Designing a minibinder for a polymorphic toxin immunity protein

The target is immunity protein 10 of a polymorphic toxin system from Gallaecimonas pentaromativorans.

Target sequence: MVGIKDFKIEKKADAGRVRVECSYTSEMLGQKIKHQITVSEVMFNKGFSLIGDMLDKHTGAFDFIEDGVEFLVDYGGPDYQPVVNILVVKGEEVASLAIPEDECRAFLATLNL

Starting binder: MTFKEFKKRSRIYEVLYQKIDGKLVLTAVALVTTDEGKEYVFNLDFETGEILAFDPNDFSKPVKSISPELLELVRKAHEEIYERLTKRLENR

Predicted structure:
């Protein structure tokens, strides 16, 4: 991964919801970056199952809404944009993750989807 | 070089979305290889909108000699990724 070191992704419980946390060191910014999303268990299971299908097709995008929360995903494929981008939108609030393709596959392999 | 050729020589490794002044803003990190085989890493500055270029072996100082043509291709790639993911939010 160019310009990024020590990437980590973790799933955590958060008061009946699911929190997904990413952290890494950006060499360009010279600092540690942390990003997270918090979603319902339903949205987590559906969203990451669809991400798995999308990775198998080597490109794609999708979105859906659950209970007023939007889950949007984009992936440009292994040759151009080997990063899974996730946006979670609730009213005026936006949270996002950027997960390198290989890290996303490894994370999915730890899940029972 | 055409945008299609640019995409064949480029890989996007980081895409970050932030909300600035009520607007969703995208920054992307791209590794690009020129016709001469030289590699550059490009990043968009959130605050200025400037495209910065770096030698992938030395992130301490931006490279200043990037052609306007190459900078425009990087900007177009940024716009394509932004539109692909976020355009649906604007139209609902």
């Amino acid at each position: 991964m160019v310009g990024i070191k020590d990437f980590k992704i973790e799933k955590k419980a958060d008061a009946g919801r699911v929190r997904v946390e990413c952290s890494y060191t950006s060499e360009m910014l010279g600092q540690k970056i942390k990003h997270q999303i918090t979603v319902s268990e339903v949205m987590f299971n559906k969203g990451f199952s669809l991400i798995g299908d999308m990775l198998d097709k080597h490109t794609g995008a999708f979105d859906f809404i659950e209970d007023g929360v939007e889950f949007l995903v984009d992936y440009g494929g292994p040759d151009y944009q080997p990063v899974v981008n996730i946006l979670v939108v609730k009213g005026e609030e936006v949270a996002s993750l950027a997960i390198p393709e290989d890290e996303c596959r490894a994370f999915l392999a730890t899940l029972n989807l | 070089m055409t945008f299609k050729e640019f995409k064949k020589r480029s890989r996007i490794y980081e895409v970050l979305y932030q909300k600035i002044d009520g607007k969703l803003v995208l920054t992307a990190v791209a590794l690009v290889t020129t016709d001469e085989g030289k590699e550059y890493v490009f990043n968009l500055d959130f605050e200025t909108g400037e495209i910065l270029a770096f030698d992938p072996n030395d992130f301490s100082k931006p490279v200043k000699s990037i052609s306007p043509e190459l900078l425009e291709l990087v900007r177009k790639a940024h716009e394509e990724i932004y539109e692909r993911l976020t355009k649906r939010l604007e139209n609902r």

Every structure and binding outcome here is computed, not measured.

In the binder, Leu16 rests against target His35 and Leu85 against target Asp74, while Lys4 has no steady partner. What happens to binding in the p.Lys4Glu + p.Leu16Glu + p.Leu85Asn variant? It likely falls sharply, and no reliable pose emerges. Making two greasy contact residues polar may be the cost. The starting binder remains the working design.

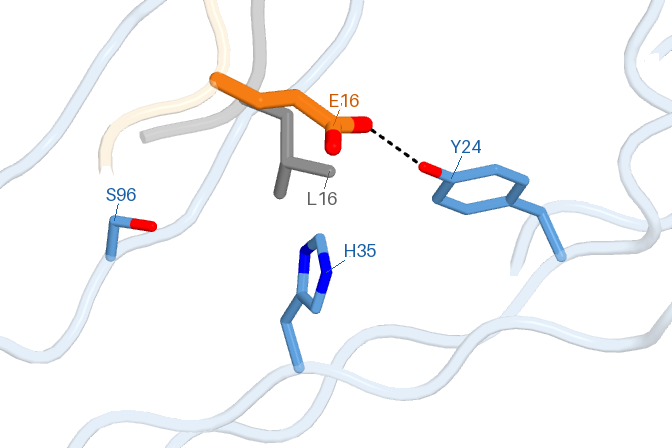
Position 16 in p.Leu16Glu near target Tyr24, His35 and Ser96, with the old side chain gray, the new one orange and target residues blue. Dashes in these pictures mark polar contacts in a single prediction; the discussion ignores those that don't recur across predictions.

Binder Tyr17 touches target Leu87 and hydrogen-bonds through its backbone to target Ser96; binder Lys76 has no lasting contact. If we swap in p.Tyr17Val + p.Lys76Glu, does the binder hold on any differently? Yes, it is predicted to hold better. Val17 keeps both interactions, and Glu76 stays uninvolved. Valine favors strands, which may help, though neither mutation is tested alone. This becomes the working design.

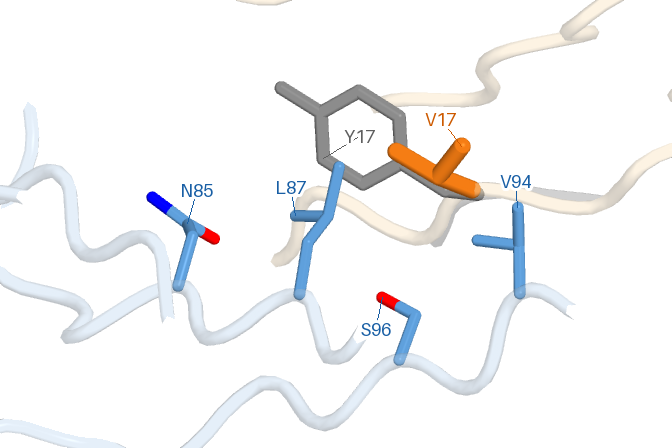
p.Tyr17Val beside target Asn85, Leu87, Val94 and Ser96.

Binder Val15, in the first strand, lies against target Asn85, while binder Arg9 has no regular partner. How would binding shift with p.Arg9Lys + p.Val15Pro? It would likely weaken greatly. The binder moves, Pro15 only grazes target Asn85 and Ala98, and the backbone bond from binder Ile12 switches from target Tyr80 to Gln81. Proline lacks a backbone NH and may disturb the strand. We keep neither mutation.

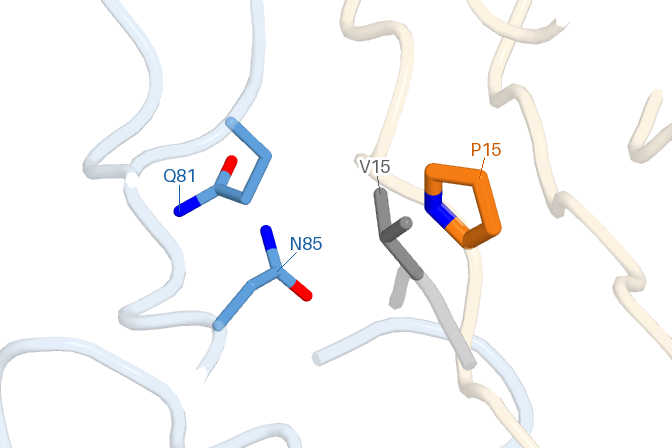
p.Val15Pro beside target Gln81 and Asn85.

Now include binder Ile51, which makes no steady target contact. What does p.Arg9Lys + p.Val15Pro + p.Ile51Leu do to binding? It likely drops a long way. Pro15 again sits loosely, and binder Lys19 loses its salt bridge to target Glu92. Leu51 offers no rescue, so the working design stands.

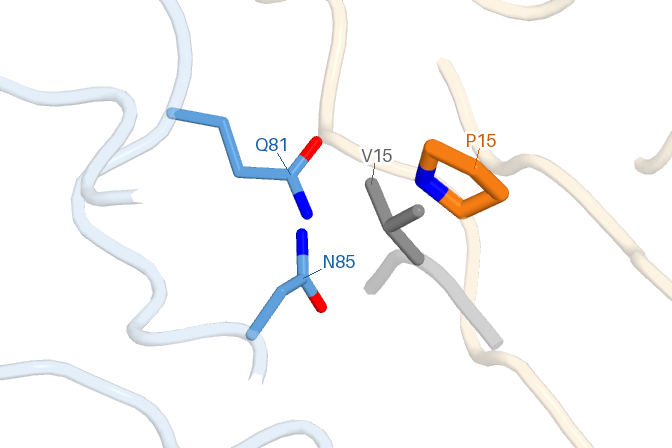
p.Val15Pro with target Gln81 and Asn85.

Binder Leu70 also lacks a steady partner. Does p.Val15Pro + p.Leu70Phe change the hold? Yes, the predicted hold is much poorer, and we discard the pair. Phe70 finds no partner, and Pro15 merely brushes target Asn85 and Ala98. Since Arg9 is intact here, suspicion falls on the proline.

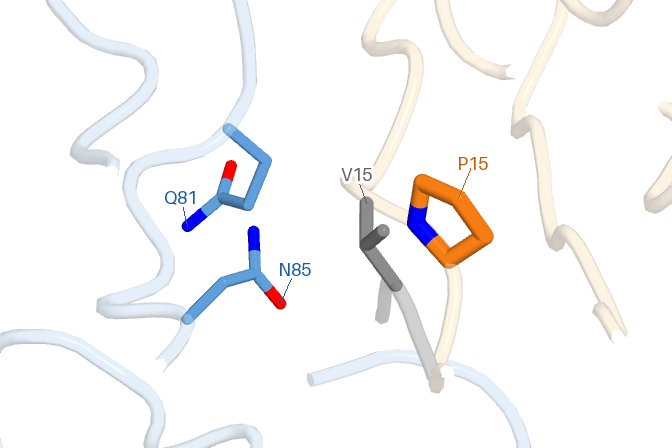
p.Val15Pro near target Gln81 and Asn85.

Binder Val17 meets target Leu87 and Ser96, and binder Pro56 skims target Val2. How would binding respond to p.Val17Ala + p.Pro56Glu? It would probably weaken. Ala17 keeps those contacts, but Glu56 has none, and binder Val41 leaves target Val2. Less nonpolar surface may be buried, so Val17 and Pro56 stay.

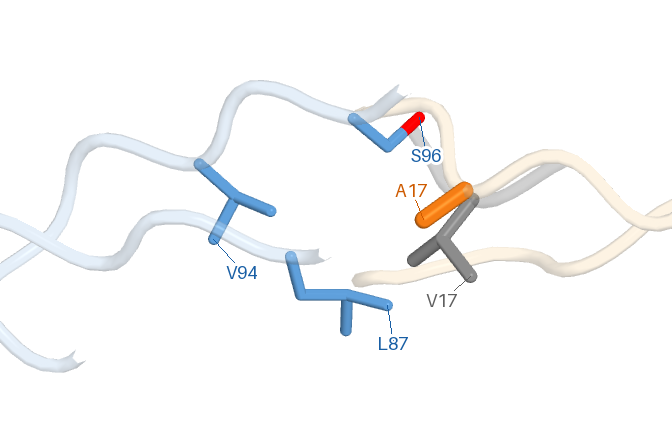
p.Val17Ala beside target Leu87, Val94 and Ser96.

Return to binder Val15, on target Asn85, and the uninvolved Arg9 and Leu70. What happens with p.Arg9Lys + p.Val15Pro + p.Leu70Phe? Binding likely goes far down. Pro15 scarcely reaches target Ala98, and binder Ile12 again trades its backbone partner, suggesting a poorly seated strand. The working design is unchanged.

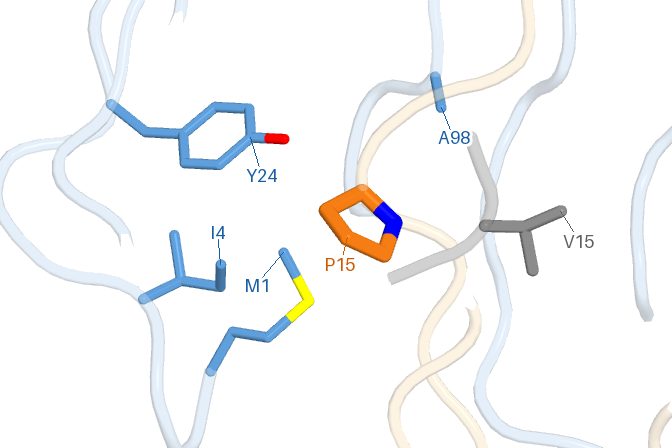
p.Val15Pro, with the old binder laid onto the new pose, near target Met1, Ile4, Tyr24 and Ala98.

Binder Ile12 bonds to the backbone of target Tyr80 and touches Gln81; binder Leu16 meets target His35 and Ala98; binder Phe59 covers target Gly3, Glu27 and Met28. Does p.Ile12Leu + p.Leu16Phe + p.Phe59Met alter the grip? Yes, the predicted grip is far weaker, with no trustworthy pose. All three stay hydrophobic, so shape probably matters too. None is kept.

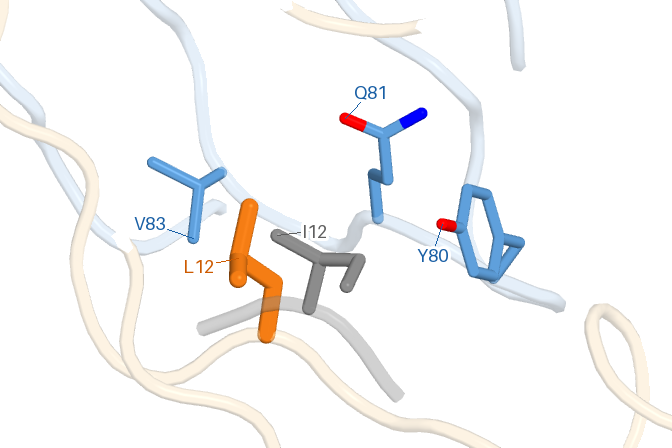
p.Ile12Leu beside target Tyr80, Gln81 and Val83.

Binder Asp35 has no steady target contact, and Val15 still lies on target Asn85. How would binding shift with p.Val15Pro + p.Asp35Tyr? It would probably strengthen. In a shifted pose, Pro15 settles against target Ser96, Leu97 and Ala98, with a backbone hydrogen bond to Ser96, and binder Lys7 gains a salt bridge to target Asp79. Proline evidently can fit when it seats on this strand. Tyr35 finds no partner, so the contacts leave its role unexplained. Both enter the working design.

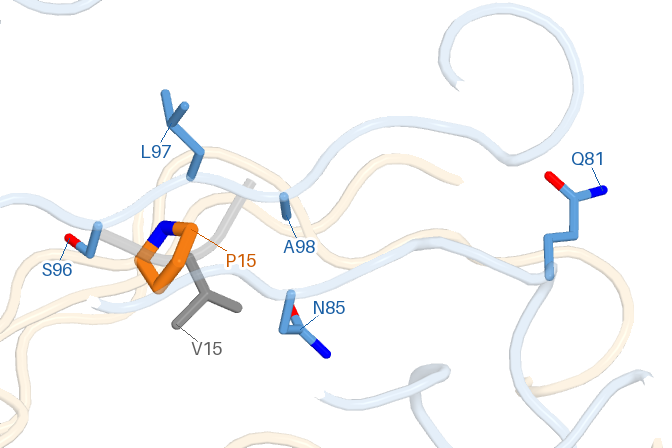
p.Val15Pro with target Gln81, Asn85, Ser96, Leu97 and Ala98.

Binder Pro15 now lies along that target strand, while binder Arg92 pairs with target Glu70 and touches Leu72. What becomes of binding with p.Pro15Ser + p.Arg92His? It likely goes down. Ser15 keeps the backbone bond without the packing, and His92 replaces the salt bridge with a hydrogen bond. Either loss could matter, and we keep Pro15 and Arg92.

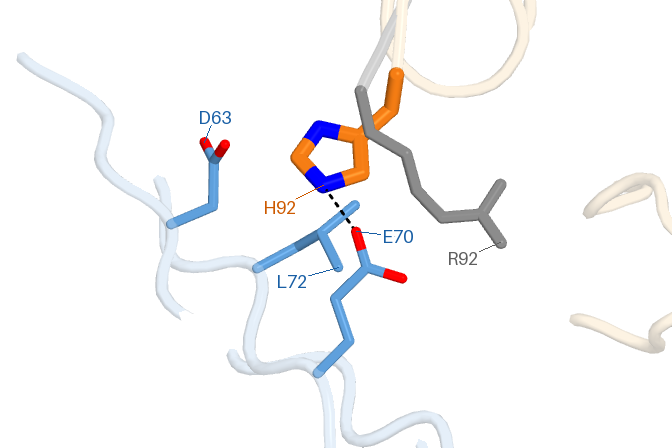
p.Arg92His beside target Asp63, Glu70 and Leu72.

Neither Phe6 nor Thr33 of the binder steadily touches the target. Does p.Phe6Leu + p.Thr33Ser make any difference to the hold? Yes, it is predicted to be far worse, with no dependable pose, so we drop both. Contacts cannot explain this; perhaps the smaller side chains loosen the binder's own fold.

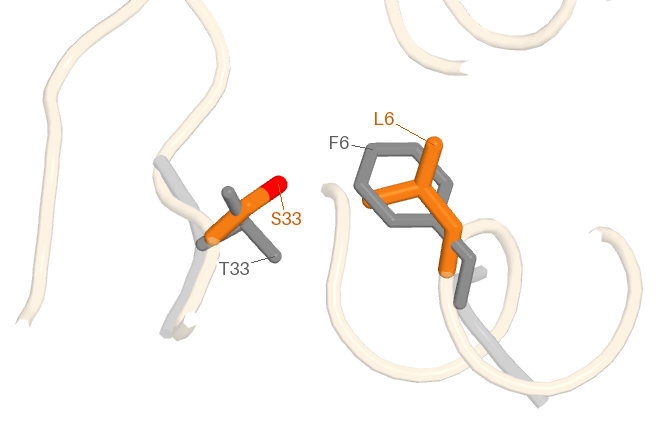
The p.Phe6Leu + p.Thr33Ser variant laid onto the earlier pose, with no target residue close enough to draw.

Binder Arg9 now grazes target Gln81, while Phe6 and Ile51 remain uninvolved. How would binding shift with p.Phe6Leu + p.Arg9Lys + p.Ile51Leu? It would probably strengthen, and this becomes the working design. The new side chains add no contacts, but binder Lys8 hydrogen-bonds to target Gln81, binder Arg11 to target Val2, and binder Ile12 reaches target Ala98. The benefit seems indirect. Each mutation appeared earlier in a losing variant, so context matters.

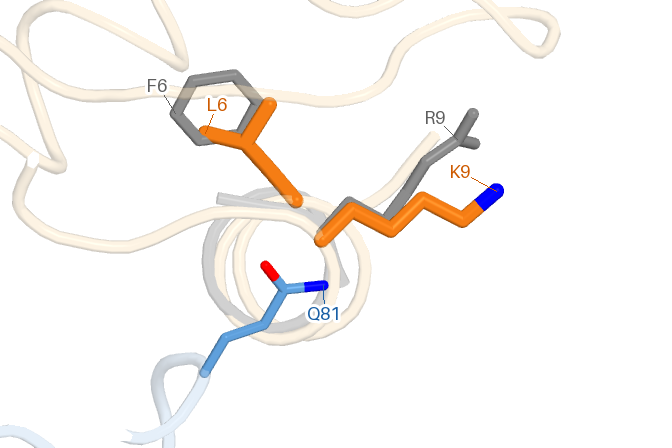
p.Arg9Lys and p.Phe6Leu, with target Gln81.

Binder Phe59 rests on target Glu27 and Met28, and binder Ile81 on target Tyr80. What happens to binding with p.Phe59Asn + p.Ile81Arg? It likely plunges. Asn59 hydrogen-bonds to the backbone of those same target residues, and Arg81 forms a salt bridge with target Asp74. Such polar bonds compete with water and may not repay the lost hydrophobic packing. We keep neither.

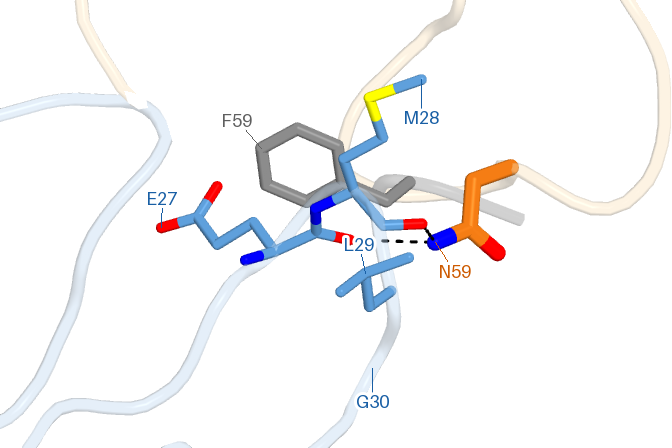
p.Phe59Asn beside target Glu27, Met28, Leu29 and Gly30.

Binder Ile12 touches target Ala98, and binder Ala30 target Met28. Binder Glu80 packs and hydrogen-bonds with target Tyr80, near the like-charged Asp79. Does p.Ile12Thr + p.Ala30Arg + p.Glu80Asp change the hold? Yes, the binder is expected to lose some hold. Thr12 hydrogen-bonds to target Asn85 instead, while Arg30 and Asp80 keep their partners. Binder Glu14 and Leu16 come off target Met28 and Leu29, perhaps crowded by the arginine. The working design stays.

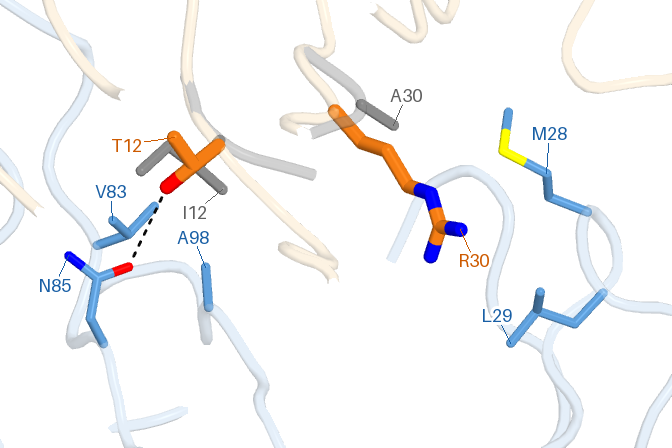
p.Ile12Thr and p.Ala30Arg among target Met28, Leu29, Val83, Asn85 and Ala98.

Binder Ser10 touches target Tyr80 and pairs backbones with Gln81; binder Ile12 meets target Ala98; binder Lys19 bonds to target Gly91 and lies on Glu92. How would binding respond to p.Ser10Pro + p.Ile12Leu + p.Lys19Phe? It would likely weaken severely. The pose moves, Leu12 turns to target Met1, Val2 and Val83, and both Pro10 and Phe19 lose their hydrogen bonds. Proline's missing NH plausibly breaks the backbone pairing. We set these aside.

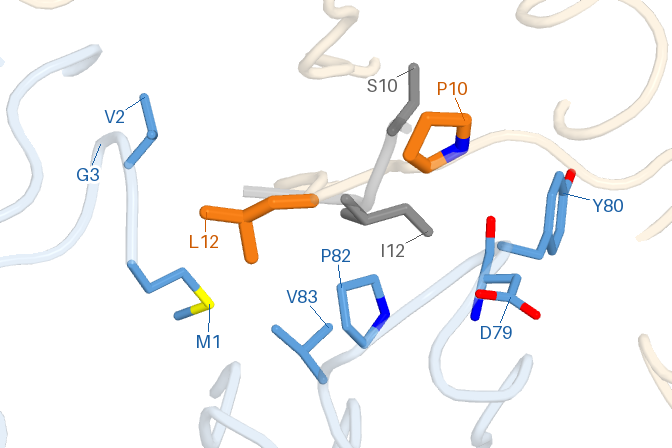
p.Ile12Leu and p.Ser10Pro near target Met1, Val2, Asp79, Tyr80 and Val83.

Binder Arg88 forms salt bridges with target Asp63 and Asp74, and binder Arg92 with target Glu70. What happens with p.Arg88Gln + p.Arg92Leu? Binding likely falls steeply. The binder shifts, Gln88 hardly reaches target Glu70, and Leu92 loses contact. This acidic patch appears to need positive charge, so both arginines stay.

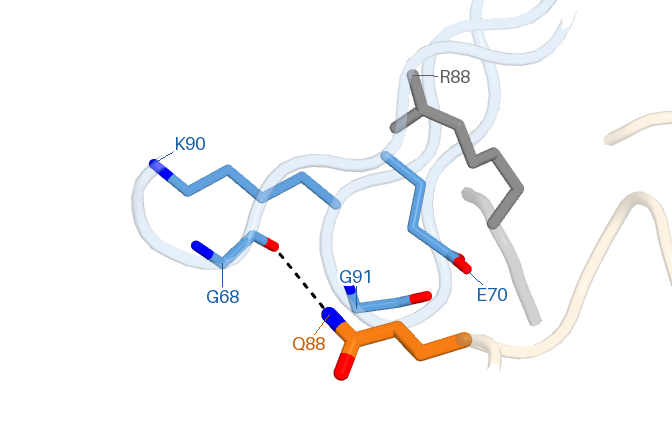
p.Arg88Gln, with the old binder laid onto the new pose, near target Gly68, Glu70, Lys90 and Gly91.

Binder Glu14 hydrogen-bonds to target Ser26 and touches Met28, while binder Glu80 holds target Tyr80. Does p.Glu14Asn + p.Glu80Ala affect the grip? Yes, the predicted grip is much weaker, and no convincing pose forms. The shorter side chains may miss their partners, outweighing any relief from repulsion by target Asp79. Neither is kept.

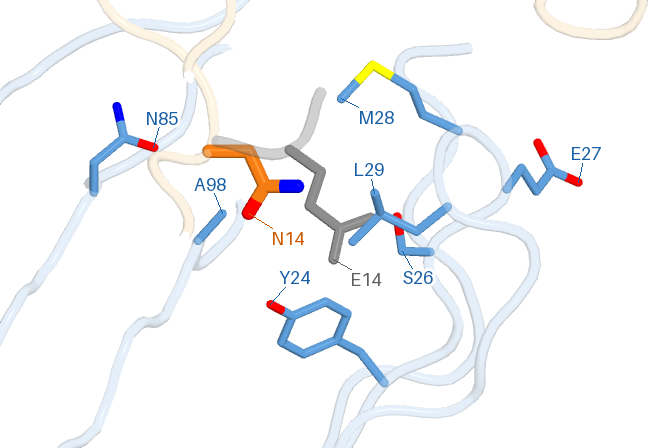
p.Glu14Asn near target Tyr24, Ser26, Met28 and Asn85.

The best design therefore carries p.Phe6Leu + p.Arg9Lys + p.Val15Pro + p.Tyr17Val + p.Asp35Tyr + p.Ile51Leu + p.Lys76Glu. It is predicted to bind far better than the start, with a confidently modelled interface.

Final binder: MTFKELKKKSRIYEPLVQKIDGKLVLTAVALVTTYEGKEYVFNLDFETGELLAFDPNDFSKPVKSISPELLELVREAHEEIYERLTKRLENR

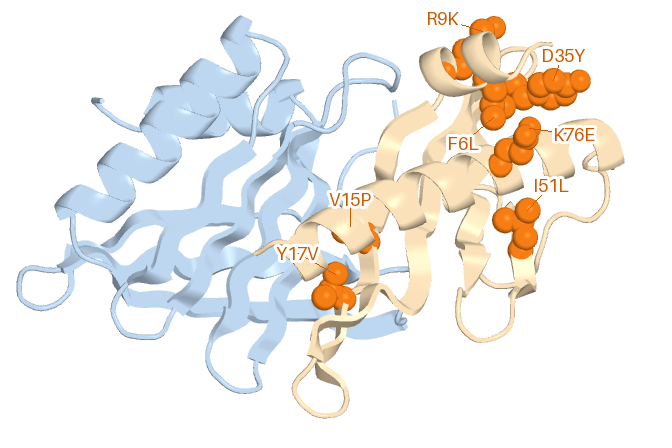
The final complex, with the target pale blue, the binder pale orange and the changed side chains as orange spheres.

What does this target want? The predictions favor a binder strand anchored by backbone bonds, from Ser10 to target Gln81 and from Pro15 and Val17 to target Ser96. Position 15 suits proline when it seats against target Ser96 to Ala98, and position 17 suits valine against target Leu87 and Val94. They favor hydrophobic binder residues at Ile12, Leu16, Phe59 and Ile81, facing target Ala98, Leu29, Met28 and Tyr80 respectively, and glutamates at 14 and 80 reaching target Ser26 and Tyr80. Positive charge belongs at binder Lys7 and Arg84, by target Asp79, and at Arg88 and Arg92, by target Asp63, Asp74 and Glu70.

The predictions argue against removing those arginines at 88 and 92, trading hydrophobic packing for polar bonds, or placing proline at position 10. Because the mutations came in groups, each single-residue lesson remains an inference.